# Reading the interface of a minibinder for a DUF2200 protein

The starting design is a 94-residue helical minibinder that sits against a DUF2200 family protein from Bacillota. All structures and binding outcomes here are computed from modelled interfaces, not measured.

Target sequence: MTSNERVYNYTFSSIYKNYVNKVERKDKPVEQLDALLKWLTELNDNELAEYKQNNATLREFFEAAPMNPRRKEIKGVVCGVRVEDIEDPLMQEIRYMDKIVDELARGKNFENIFR

Starting design: GEEEDEEVEELFRELVRAYTELDFEGIVIVARELLEYVKDEDPKITSLLARLAKAAKAVAPEEDVTPDQYYKMFDIMDDLVEAFYGDDDEEEEQ

Predicted structure:
């Protein structure tokens, strides 16, 4: 199993829990996290709430979500990797999500996180 | 000097690669090597490298890395990259 495949098998709910911990440690409201996730995925509140509690893997999550085409405007580095340069499409989707959550946690102006 | 700076940059690239490939033994080795270069010069980077090595060592060889472990190290790596190279969004945040 490749390293990417291991990440793809994590559940969205487990990743979301980690995101909540990250943004709350930086005193950011979970409502802002949820707004960014809805913007990124084009899921509504009920759909996102279901994924927060079910066992969908990241692969299943990103295959199901409509995904905002503006996400391709997300540029920059997260964890040493430039997100626009990632070749594997699914890993790129995951890193777009990681990047906007990181921007929120680091205190980037909220309106500028949306593309 | 310049030779040490190039070695540190090469080691940092190796660290990013090891994390990307989930090579936890490699993370421990490279982080400890980097610590020898930076230990008395940058307390923030020193602390981050020590925490990264500890987190990577905690991943048991026969176990899958958990999401909690993966993202703990992700956050440390992201802080290391910022500390070493600076924040690529810095102009927007003041």
């Amino acid at each position: 199993m490749t390293s990417n495949e291991r990440v793809y098998n994590y559940t969205f709910s487990s990743i979301y829990k980690n995101y909540v911990n990250k943004v709350e440690r930086k005193d950011k409201p979970v409502e802002q996290l949820d707004a960014l996730l809805k913007w990124l995925t084009e899921l509504n509140d009920n759909e996102l709430a279901e994924y927060k509690q079910n066992n969908a893997t990241l692969r299943e999550f990103f295959e199901a979500a409509p995904m905002n085409p503006r996400r391709k405007e997300i540029k920059g580095v997260v964890c040493g990797v430039r997100v626009e340069d990632i070749e594997d499409p699914l890993m790129q989707e995951i890193r777009y999500m990681d990047k906007i959550v990181d921007e929120l946690a680091r205190g980037k102006n909220f309106e500028n996180i949306f593309r | 000097g310049e030779e040490e700076d190039e070695e540190v940059e090469e080691l940092f690239r190796e660290l990013v690669r090891a994390y990307t490939e989930l090579d936890f033994e490699g993370i421990v080795i490279v982080a400890r090597e980097l610590l020898e270069y930076v230990k008395d010069e940058d307390p923030k980077i020193t602390s981050l490298l020590a925490r990264l090595a500890k987190a990577a060592k905690a991943v048991a060889p026969e176990e899958d890395v958990t999401p909690d472990q993966y993202y703990k190290m992700f956050d440390i790596m992201d802080d290391l990259v910022e500390a070493f190279y600076g924040d690529d969004d810095e102009e927007e945040e003041q």

The binder's fourth helix lays Y70, Y71 and F74 against the target's helices, with F74 also reaching the target loop around C79. The binder's first helix and the loop after it meet that target loop and the target's S3 and R6, while the binder's acidic tail lies near target K99. Each variant is made from, and compared with, the best design so far, called the working design.

## Variant 1

What happens to binding if we go with E21→D + L22→A? It is predicted to get much weaker. Binder L22 rests against target S3 and R6, which alanine only grazes, and D21 loses glutamate's faint touch on S3. Lost leucine packing is the likelier cause, though the changes come together. The starting design stays.

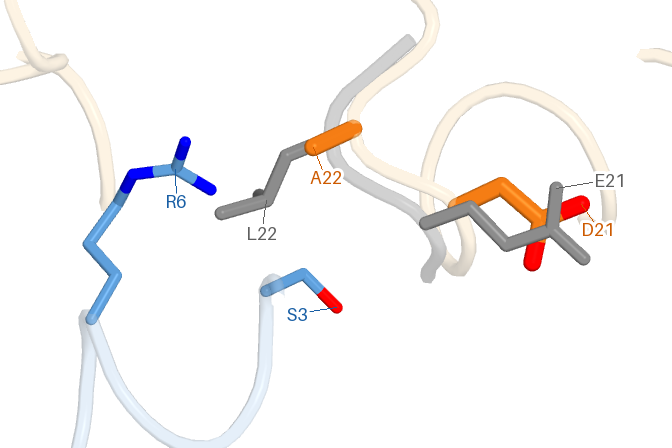
E21→D + L22→A beside target S3 and R6, with old side chains gray, new ones orange and target residues blue. Throughout, dashed lines are the polar contacts of just the one model drawn; the text follows the consensus of the predictions, so the two can differ.

## Variant 2

How does E10→R + E91→D rate as a modification? Neutral for predicted binding, most likely. Neither binder position holds a lasting contact with the target before or after, which may be why even a charge reversal is tolerated. Neither change is kept.

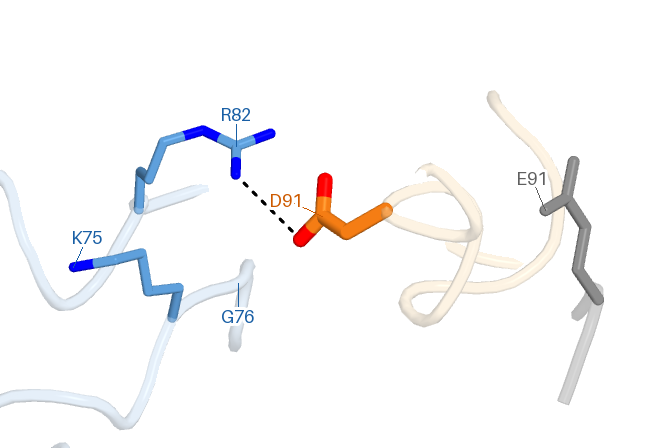
E91→D near target K75, G76 and R82, with the old binder overlaid on the new pose.

## Variant 3

What does D64→E + D87→L do to affinity for the target? It leaves predicted affinity about unchanged. The longer acid at binder position 64 preserves the salt bridge to target R6, and L87 gives up only a glancing contact with target R106. The pair is set aside.

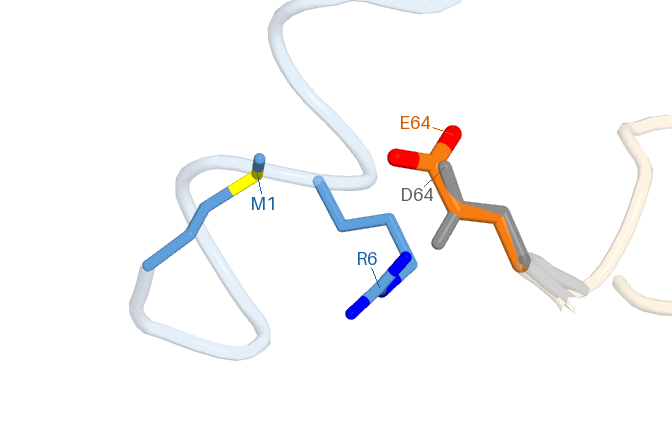
D64→E with target M1 and R6.

## Variant 4

What happens to affinity when Y70→Q + D75→Q is introduced? Predicted affinity falls sharply, and both changes are dropped. Binder Y70 lies against target V7 and Y10 and hydrogen-bonds to R95, while binder D75 pairs with target K22 and R25. The variant cannot be placed reliably, so its contacts are unknown. Losing the ring, the charge or both could be responsible.

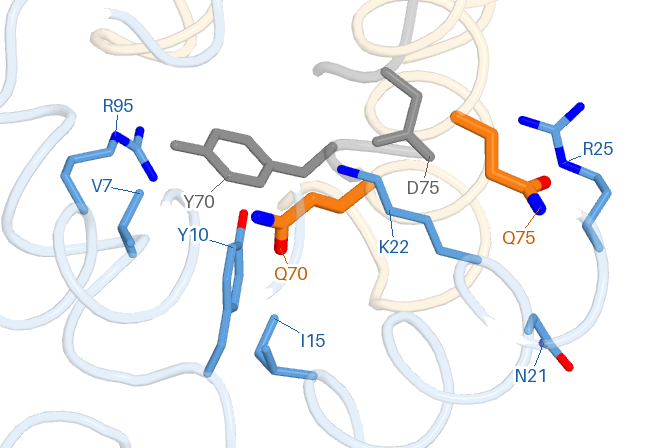
Y70→Q + D75→Q among target V7, Y10, K22, R25 and R95.

## Variant 5

Does D78→T make a better, worse or equivalent binder? A better one, by prediction. Threonine keeps the hydrogen bond to the backbone of target C79. It gives up aspartate's packing there and its salt bridge to target R106, but also removes a negative charge beside target D102. Relief of that repulsion plausibly outweighs the losses. T78 enters the working design.

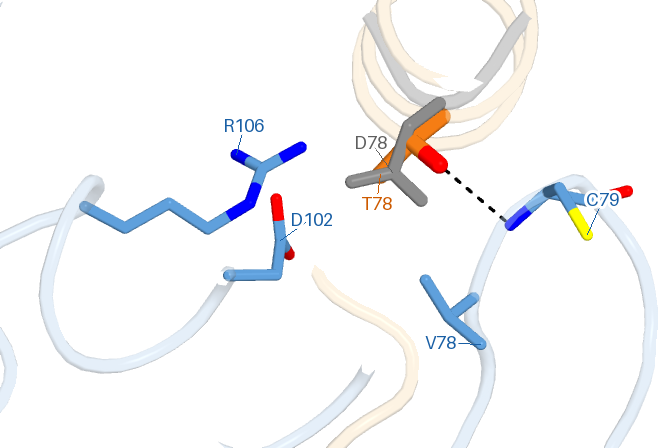
D78→T with target V78, C79, D102 and R106.

## Variant 6

What happens to binding with F74→Y + D88→F? Modelled binding gets weaker. Binder Y74 retains the ring's packing and adds a hydrogen bond to target D102, but binder T78 loses its bond to target C79. Binder F88 still touches target V77 but forfeits aspartate's salt bridge to target R82. Either change could be at fault, and neither is kept.

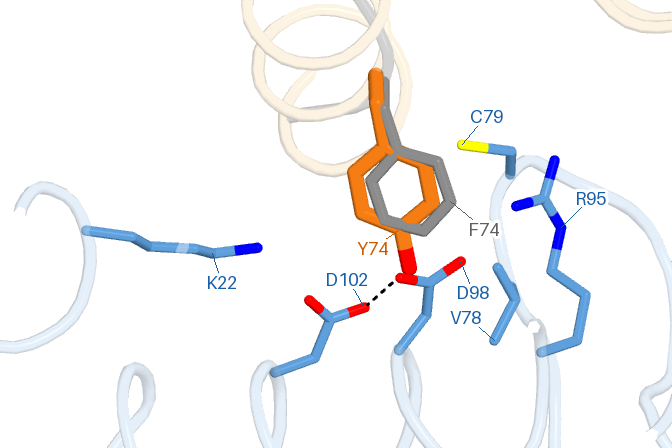
F74→Y among target V78, C79, R95, D98 and D102.

## Variant 7

How does D88→E + D89→S rate? Most likely neutral for computed binding. The binder's tail keeps touching target V77 but loses salt bridges to target R82 and K99. It also sheds a like charge near target E103, which may compensate. The working design stands.

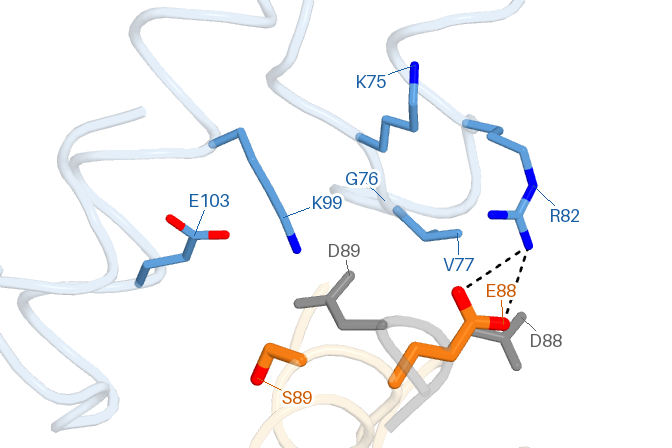
D88→E + D89→S near target V77, R82, K99 and E103.

## Variant 8

What does T66→I + Y71→M do to affinity? It lowers predicted affinity greatly. Binder I66 makes fuller contact with target Y10. Binder M71 still meets target I15 and N18 and reaches target Y19, but lacks tyrosine's packing and hydrogen bond with target D98.

Elsewhere, the binder's first helix gains contacts with target R95 and V81, while binder T20 and V65 lose backbone hydrogen bonds and binder L22 leaves target R6. The tyrosine may help hold the pose, though its role is not isolated. Both changes are dropped.

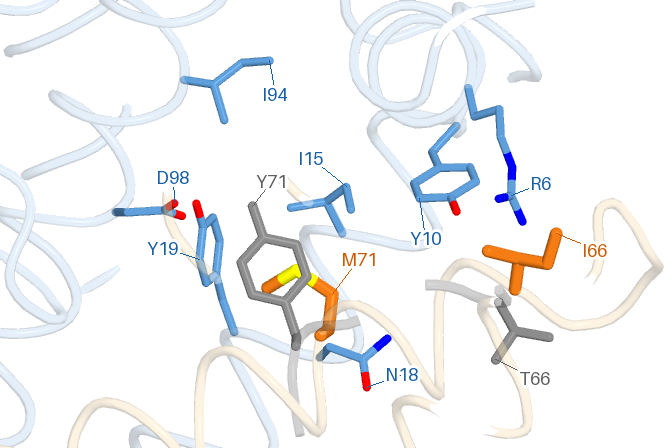
T66→I + Y71→M with target Y10, I15, N18, Y19 and D98.

## Variant 9

What happens to affinity when F74→H is introduced? Computed affinity falls. The smaller, more polar ring stays against target C79 and D98 and hydrogen-bonds to D102, but lets go of V78 and R95. Binder T78 also loses its bond to target C79. The new contacts apparently do not repay the losses in this design, so F74 stays.

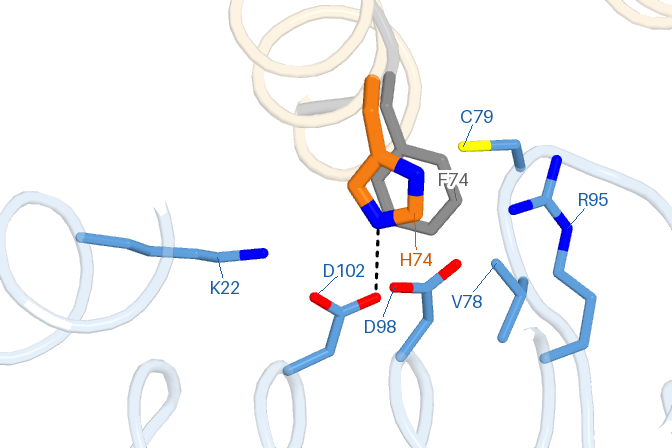
F74→H among target V78, C79, R95, D98 and D102.

## Variant 10

Is the binder better, worse or equivalent with D64→E alone? Equivalent, by prediction. In the working design, D64 only brushes target R6, whereas glutamate lies against it and forms a salt bridge. The added contact brings no evident gain, perhaps because water competes for both charges, and the change is not kept.

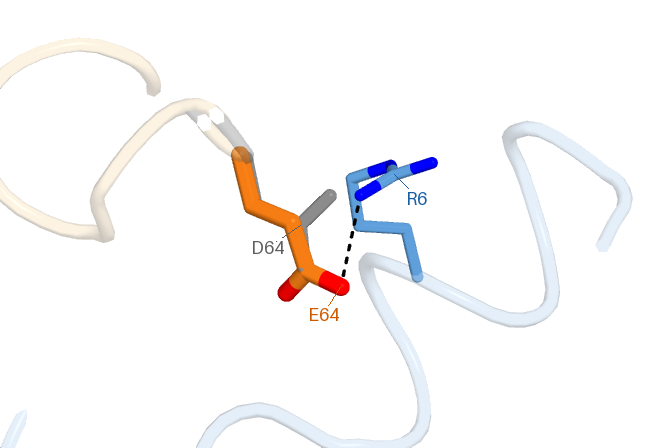
D64→E beside target R6.

## Variant 11

What happens to binding if we go with D64→Q + F74→V? It is expected to get much weaker. Binder position 64 skims target R6 either way. Valine at 74, however, reaches only target C79, losing V78, R95 and D98. That makes the missing ring the likelier cause, and the pair is rejected.

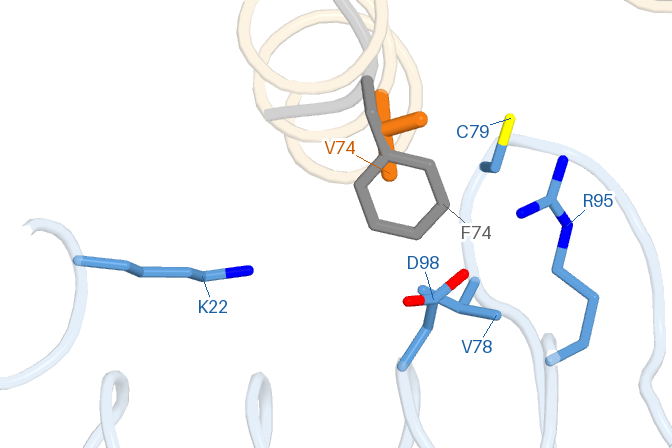
F74→V with target V78, C79, R95 and D98.

## Variant 12

How does F74→D rate as a modification? Very harmful to predicted binding, most likely. Aspartate forms a salt bridge with target R95, but loses most of the ring's packing and puts a negative charge beside target D98. Binder T78 again loses its bond to target C79. The salt bridge seems poor compensation, and F74 remains.

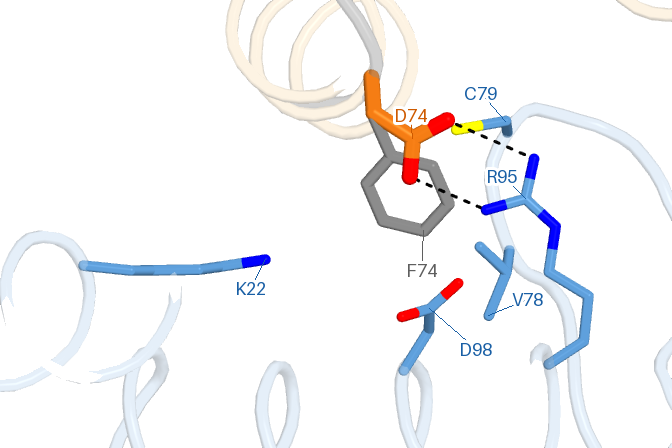
F74→D with target V78, C79, R95 and D98.

## Variant 13

What does E21→S do to affinity? It leaves modelled affinity essentially unchanged. Both side chains make only marginal contact with target S3. The glutamate appears dispensable, which fits the suspicion that L22→A drives the loss in variant 1. The change is not adopted.

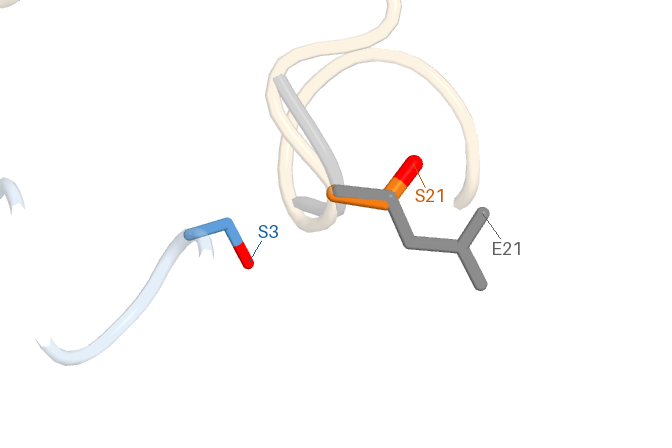
E21→S beside target S3.

## Variant 14

What happens to affinity when L22→M + V81→N is introduced? Predicted affinity rises. Binder M22, long and flexible, preserves leucine's contacts with target S3 and R6. Binder N81 stays against target G80 and also reaches V77. Broader coverage of that loop may help, but neither change can be credited alone. Both join the working design.

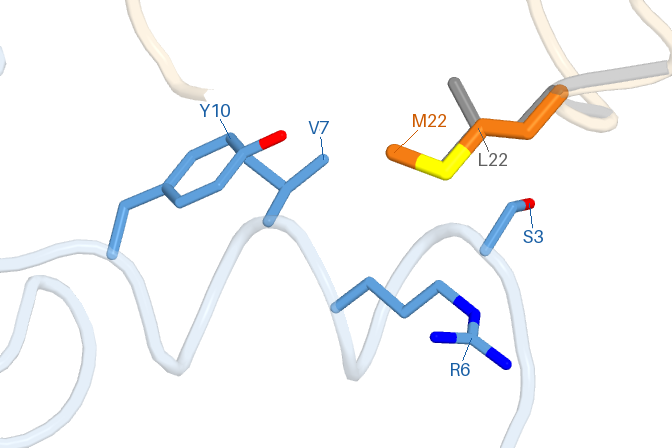
L22→M with target S3, R6, V7 and Y10.

## Variant 15

Does E4→L + F74→H give a better, worse or equivalent binder? An equivalent one, by prediction, so neither change is kept. Binder position 4 has no stable target contact either way. Histidine again holds target C79 and D98 while losing V78 and R95. Unlike in variant 9, it makes no bond to target D102, and binder T78 keeps its hydrogen bond. That may soften the cost, though the contacts do not settle why the outcomes differ.

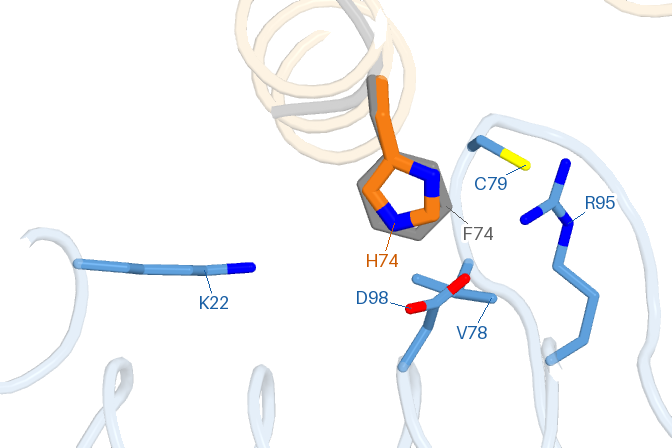
F74→H among target K22, V78, C79, R95 and D98.

## Variant 16

What happens to binding with D89→N + E93→N? Very little: predicted binding is roughly unchanged. Binder N89 loses both the attraction to target K99 and the repulsion from target E103, which may cancel. Binder position 93 merely trades faint contacts with target K108 and N109 for a brush with K75. The working design stands.

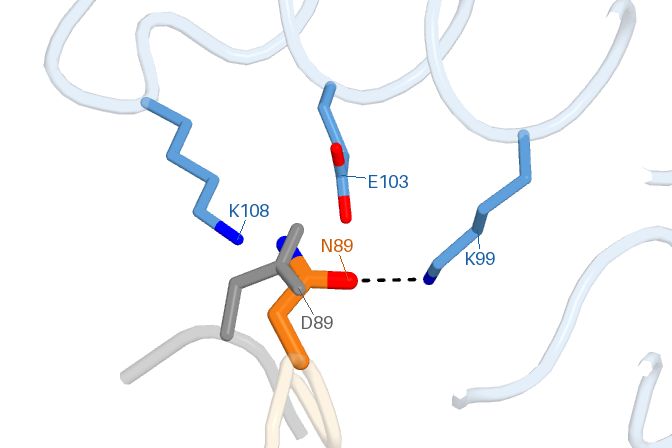
D89→N near target K99, E103 and K108.

## What this target wants

The best design overall carries L22→M + D78→T + V81→N. It has a confidently modelled interface and is predicted to bind better than the start.

Final design: GEEEDEEVEELFRELVRAYTEMDFEGIVIVARELLEYVKDEDPKITSLLARLAKAAKAVAPEEDVTPDQYYKMFDIMTDLNEAFYGDDDEEEEQ

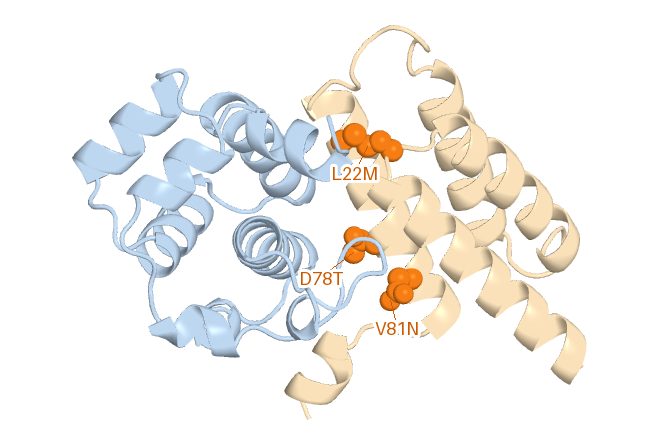
The final complex, with the target pale blue, the binder pale orange and side chains that differ from the start as orange spheres.

The predictions favor an aromatic face on the binder's fourth helix. Y70 and Y71 combine packing with hydrogen bonds to target R95 and D98, though each is only replaced alongside another change. At binder position 74, nothing tried beats phenylalanine, which spans target V78, C79, R95 and D98. Variants with valine or aspartate there fare far worse, the one with tyrosine fares worse, and histidine is tolerated in only one setting.

Around that face, the predictions favor a neutral hydrogen-bonding threonine at binder position 78, avoiding an acid next to target D102. They also favor methionine at 22 paired with asparagine at 81. Shrinking position 22 looks risky, as may be removing binder D75's charge from beside target K22. Adjusting salt bridges at binder position 64 or in the acidic tail offers little predicted benefit.